# Substitutions in a minibinder against a Burkholderiales SET domain protein

The target was a SET domain-containing protein from Burkholderiales.

Target sequence: MNDAPAPAFEVRDSHVHGLGAFATRDLRRGERLGLYAGRRWSAAEIERLDWDNALTYFFGLSDGSMIDGREGGNGTRHFNHSCAPNCAAYEVEDEDGKLQIAIEAKRAIRAGEELFIDYSLDIGDEDPADFECRCGAPRCRGTMAAPPPPKKARRRG

Starting minibinder: RPLERLEGNRWRYSFPYESERGREREMTLIFTASPSFSAEEILARALAFRRRFEELGERRDAQLLANQQYLFRRALRRQ

All structures and effects on binding described here were computed, and none was measured experimentally.

## The third strand and the target's helix

The first design changed binder arginine 21 to aspartate and isoleucine 30 to threonine, and was predicted to diminish binding sharply. In the starting design, which served as the template, loop residue Arg21 lay against target Glu93 and hydrogen-bonded to its backbone, while Ile30 on the third strand rested on target Ala43 and Ala44. The variant could not be placed reliably, so repulsion between the new aspartate and target Glu93 was only a possible explanation.

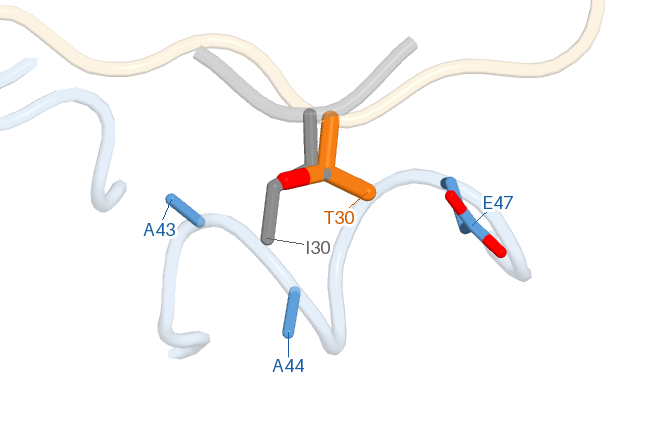
Isoleucine 30 to threonine near target Ala43, Ala44 and Glu47, with the old side chain gray, the new one orange and target residues blue. In every panel, a dashed line is a polar contact in that particular model; a bond that most other predictions lack is treated as absent in the text.

On its own, isoleucine 30 to threonine was predicted to be deleterious, though less so than the pair. Binder Thr30 still touched target Ala44 but no longer reached Ala43, suggesting that a smaller, more polar side chain covered these methyl groups less well. The template was unchanged.

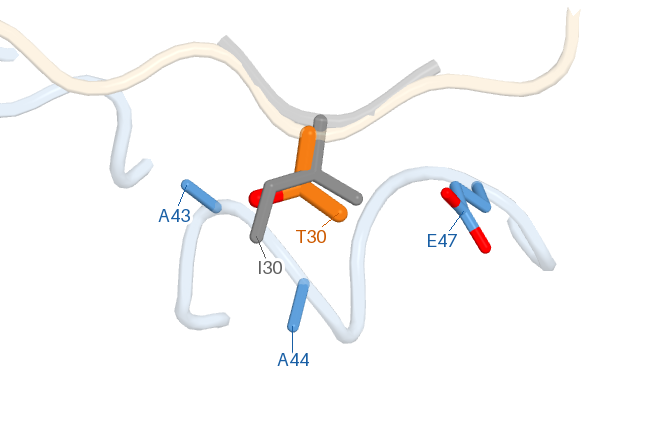
Isoleucine 30 to threonine beside target Ala43, Ala44 and Glu47.

## The second helix and its neighbours

Changing tyrosine 70 to arginine, in the binder's second helix, was predicted to boost binding. The tyrosine had leaned on target Trp51, Leu55 and Asp122. Arginine kept the contacts with Trp51 and Leu55, formed salt bridges to target Asp52 and Glu126, and hydrogen-bonded to the Asp122 backbone. A long aliphatic stem with a positive tip seemed to suit this hydrophobic patch with acidic surroundings. This design became the template.

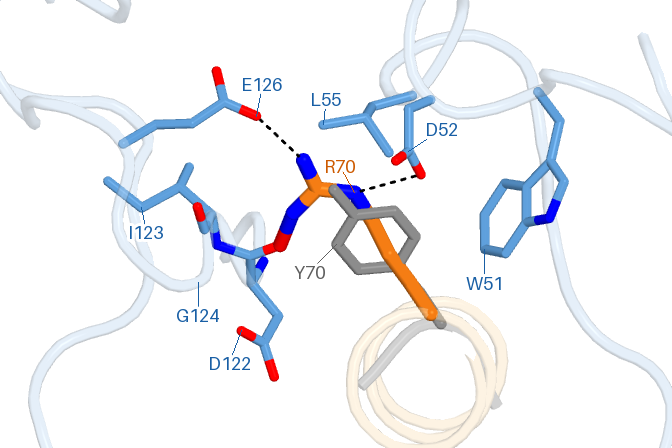
Tyrosine 70 to arginine among target Trp51, Asp52, Leu55, Asp122 and Glu126.

Substituting both leucine 65 and leucine 71 to phenylalanine in that helix was predicted to be strongly deleterious. Binder Leu65 had fitted against target Gly60, Leu61 and Ser62, and no dependable arrangement emerged for the variant. A ring may have been too bulky so near the target's strand, but the two substitutions were not separated, and neither was kept.

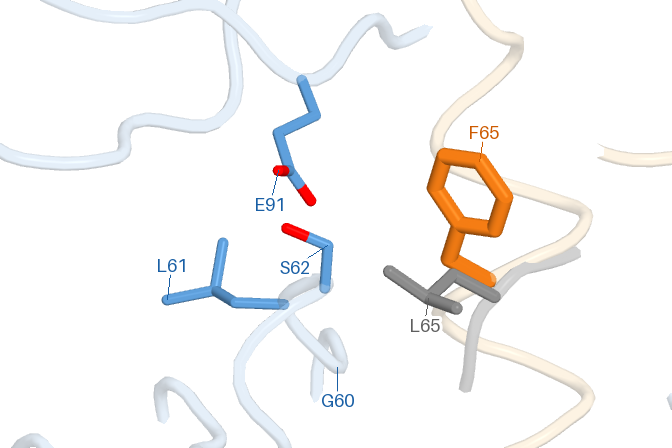
Leucine 65 to phenylalanine near target Gly60, Leu61, Ser62 and Glu91.

A design combining threonine 28 to valine with glutamine 69 to phenylalanine was predicted to be beneficial, and became the template. On the binder's third strand, Val28 preserved the backbone hydrogen bond with target Asp63 and added contact with target Ala43. On the helix, Gln69 had touched target Met66 and bonded to the Gly64 backbone, whereas the phenyl ring spread across target Trp51, Gly60, Gly64 and Met66. Both substitutions plausibly buried more nonpolar surface, and neither could take sole credit.

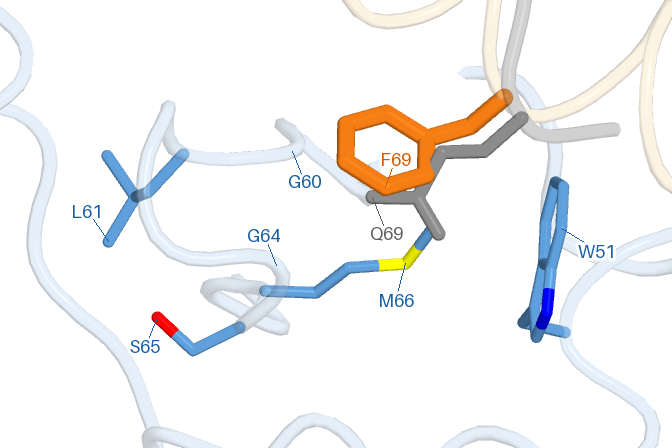
Glutamine 69 to phenylalanine with target Trp51, Gly60, Gly64 and Met66.

Glutamate 20 to phenylalanine, paired with arginine 70 to histidine, was predicted to diminish binding greatly. In the binder's loop, position 20 lost its hydrogen bond to the target Glu93 backbone and only grazed that residue. Binder His70 retained contact with target Leu55 but not Trp51 or Asp122, and binder Phe69 also parted from Trp51. Histidine probably lacked the necessary reach, although the loop change may have contributed. Both were discarded.

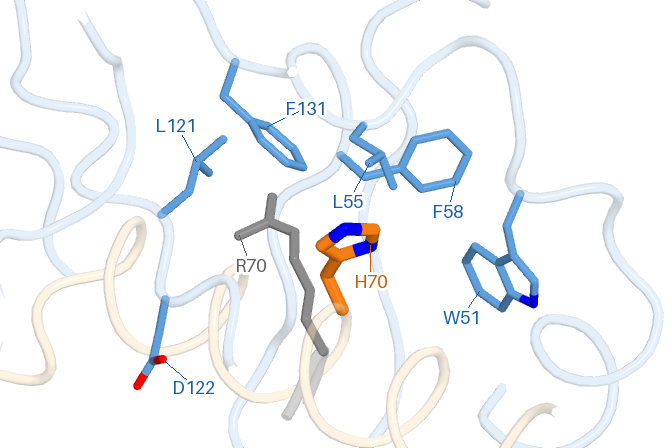
Arginine 70 to histidine near target Trp51, Leu55 and Asp122.

The next design took arginine 25 to lysine and leucine 65 to threonine, and was predicted to be highly deleterious. From the binder's third strand, Arg25 had formed a salt bridge with target Glu93, bonded to the Gly97 backbone and lain along Leu99. Binder Leu65 had covered target Gly60 and Leu61. Lysine offers fewer hydrogen-bond donors and threonine less nonpolar surface, but without a trustworthy model of the complex either explanation remained conjecture. The template stood.

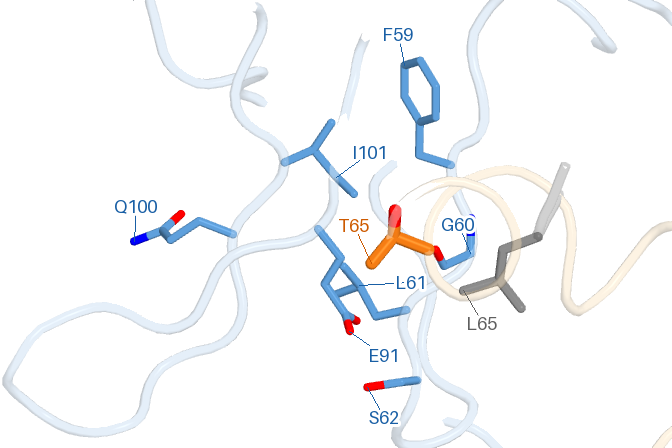
Leucine 65 to threonine, superimposed on the earlier design's pose, near target Gly60, Leu61 and Ser62.

## The sheet and the acidic rim

Phenylalanine 31 to methionine, on the binder's third strand, was predicted to diminish binding and was dropped. Both side chains merely brushed target Glu47, so the contacts did not explain the result.

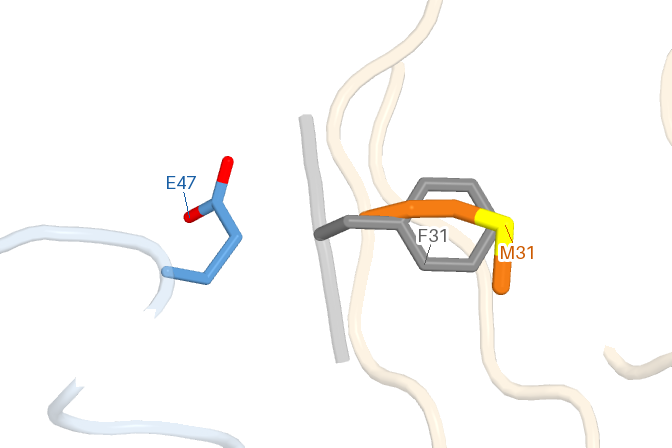
Phenylalanine 31 to methionine with target Glu47.

Together, arginine 10 to glutamate and arginine 77 to leucine were predicted to be markedly deleterious. Arg10, on the binder's second strand, had formed a salt bridge with target Glu47. Glutamate put a like charge there, despite finding a new partner in target Arg48. On the binder's helix, Leu77 gave up the salt bridge to target Asp52. Losing charge complementarity at either site or both was the likely cost, and the arginines stayed.

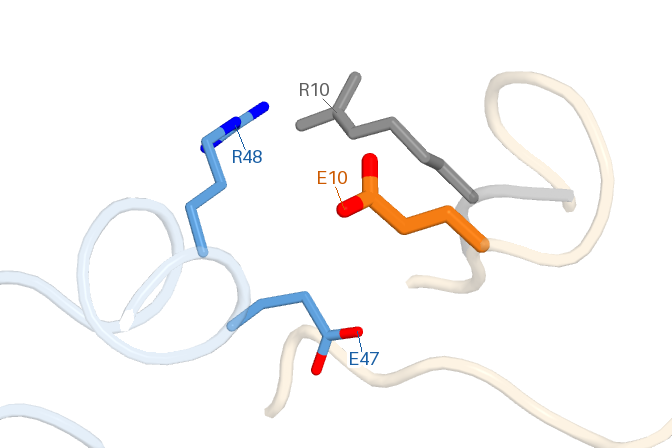
Arginine 10 to glutamate beside target Glu47 and Arg48.

Changing glutamate 26 to arginine on the third strand was predicted to diminish binding severely. Binder Glu26 had made only marginal contact with target Ser62 and Asp63, and the variant had no convincing placement. The contacts left so large an effect unexplained, and the template kept its glutamate.

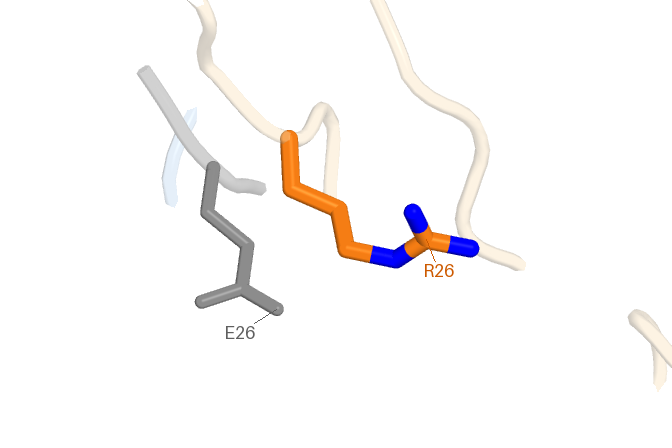
Glutamate 26 to arginine, with no target residue near enough to be drawn.

## The helix face and its flanks

Leucine 65 to isoleucine with phenylalanine 69 to aspartate was predicted to be very deleterious, and was not retained. Binder Ile65 still met target Gly60 and Leu61, and also reached Ser62. Binder Asp69 remained against target Trp51 and Met66 but lost Gly60 and Gly64. A carboxylate in that nonpolar setting was probably costly to desolvate, though the branched isoleucine could have shared the blame.

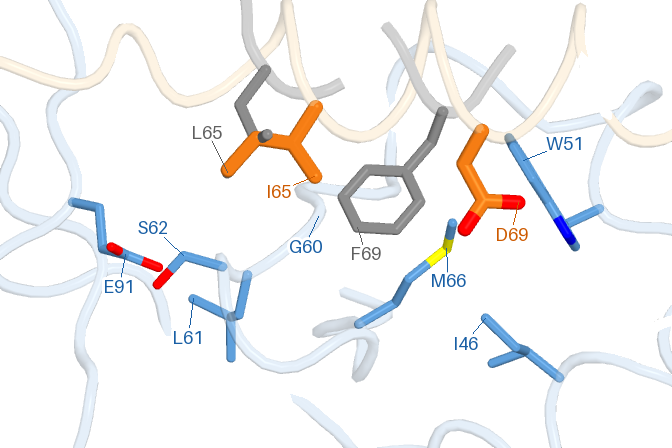
Phenylalanine 69 to aspartate and leucine 65 to isoleucine with target Trp51, Gly60, Leu61, Ser62 and Met66.

Further along the helix, arginine 74 to histidine was predicted to be neutral. In the template, binder Arg74 had simply rested on target Gly124, and the histidine hardly reached target Asp52. Little seemed to depend on that contact, and the arginine remained.

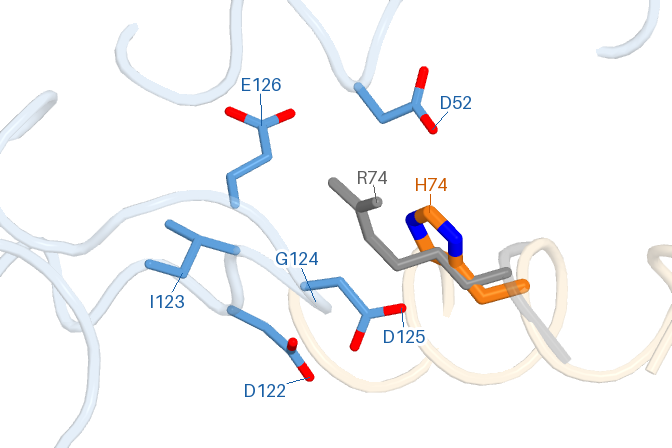
Arginine 74 to histidine near target Asp52, Asp122, Gly124 and Glu126.

A single substitution of phenylalanine 69 to leucine was predicted to diminish binding. Binder Leu69 touched only target Met66, losing Trp51, Gly60 and Gly64. Hydrophobicity alone apparently could not replace the breadth of the ring, which stayed in the template.

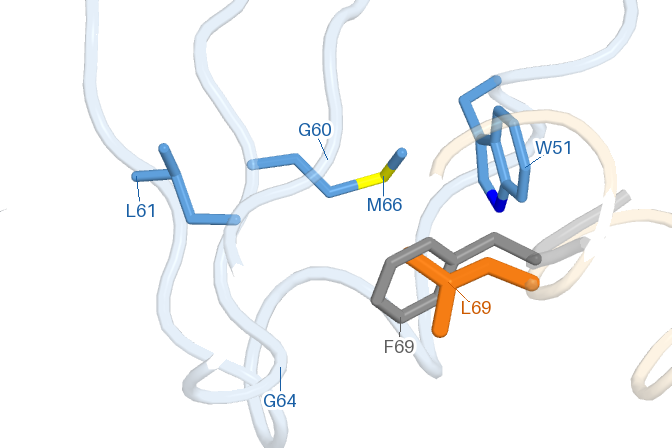
Phenylalanine 69 to leucine among target Trp51, Gly60, Gly64 and Met66.

Combining isoleucine 30 to valine with leucine 71 to arginine was predicted to boost binding, and both were carried forward. Binder Val30 contacted target Ala43, Ala44 and Glu47, holding the Ala43 contact that the similarly sized threonine had lost. Binder Leu71 had scarcely met target Asp122, whereas arginine lay against it and formed a salt bridge. That charge pair was an attractive explanation, but no design isolated it.

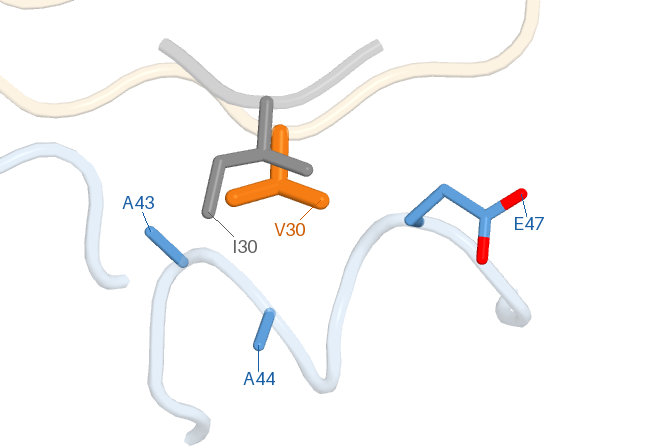
Isoleucine 30 to valine beside target Ala43, Ala44 and Glu47.

## Along the target's strands

Arginine 25 to tyrosine was predicted to be deleterious. Binder Tyr25 kept the contact with target Leu99 and the bond to the Gly97 backbone, but exchanged the salt bridge to target Glu93 for a hydrogen bond. Binder Glu20 also lost its hold on Glu93. The positive charge therefore seemed to matter, and arginine was retained.

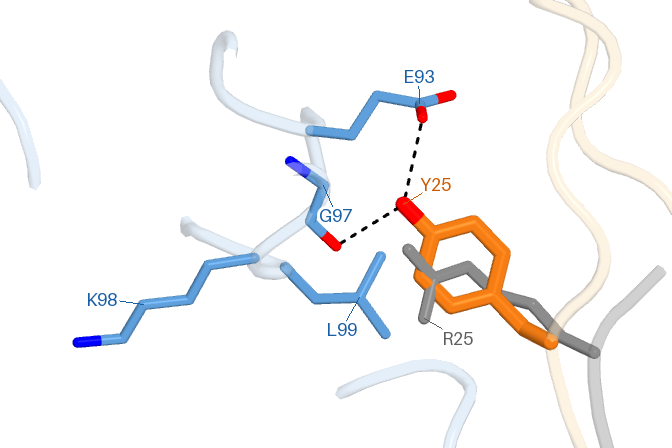
Arginine 25 to tyrosine with target Glu93, Gly97, Lys98 and Leu99.

In the binder's second helix, alanine 66 to threonine was predicted to be beneficial. Alanine had only skimmed target Phe58 and Phe59. Threonine settled against Phe59 and hydrogen-bonded to the target Gly60 backbone, while binder Leu65 regained contact with target Ser62. The slightly larger side chain probably filled a gap while satisfying a backbone polar group. The substitution was kept.

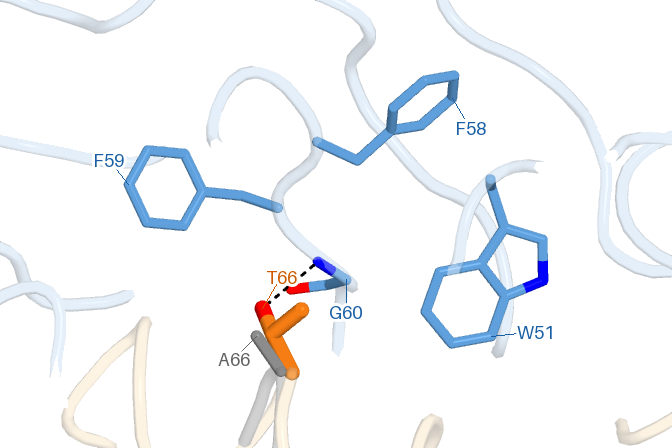
Alanine 66 to threonine near target Trp51, Phe58, Phe59 and Gly60.

## The whole interface

That design was the best overall, and was predicted to bind far better than the starting minibinder. It carried threonine 28 to valine, isoleucine 30 to valine, alanine 66 to threonine, glutamine 69 to phenylalanine, tyrosine 70 to arginine and leucine 71 to arginine.

Final sequence: RPLERLEGNRWRYSFPYESERGREREMVLVFTASPSFSAEEILARALAFRRRFEELGERRDAQLLTNQFRRFRRALRRQ

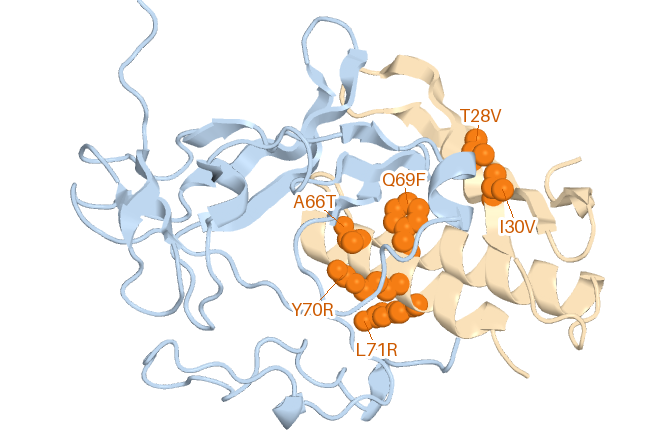
The final complex, with the target pale blue, the binder pale orange and side chains that differ from the start as orange spheres.

The predictions favored a binder helix fitted closely over target Phe59 to Ser62, Trp51 and Met66, with leucine at binder position 65, threonine at 66 and an aromatic ring at 69. Around that core they favored arginines: binder Arg10 facing target Glu47, Arg25 facing Glu93, Arg71 facing Asp122 and Arg77 facing Asp52, although of these only position 25 was tested alone. Arginine was also preferred at binder position 70, but its early salt bridges did not persist, and in the final model it contacted only target Trp51. On the binder's sheet, nonpolar residues at 28 and 30 appeared to suit the alanines of the target's helix.

The predictions argued against threonine at binder position 30, leucine at 69 and tyrosine at 25 and, less directly, against acidic side chains beside target glutamates or in the nonpolar core. Every design that replaced binder Leu65 fared much worse, though always with another substitution present. They also favored leaving binder Glu26 and Phe31 alone, even though these hardly touched the target.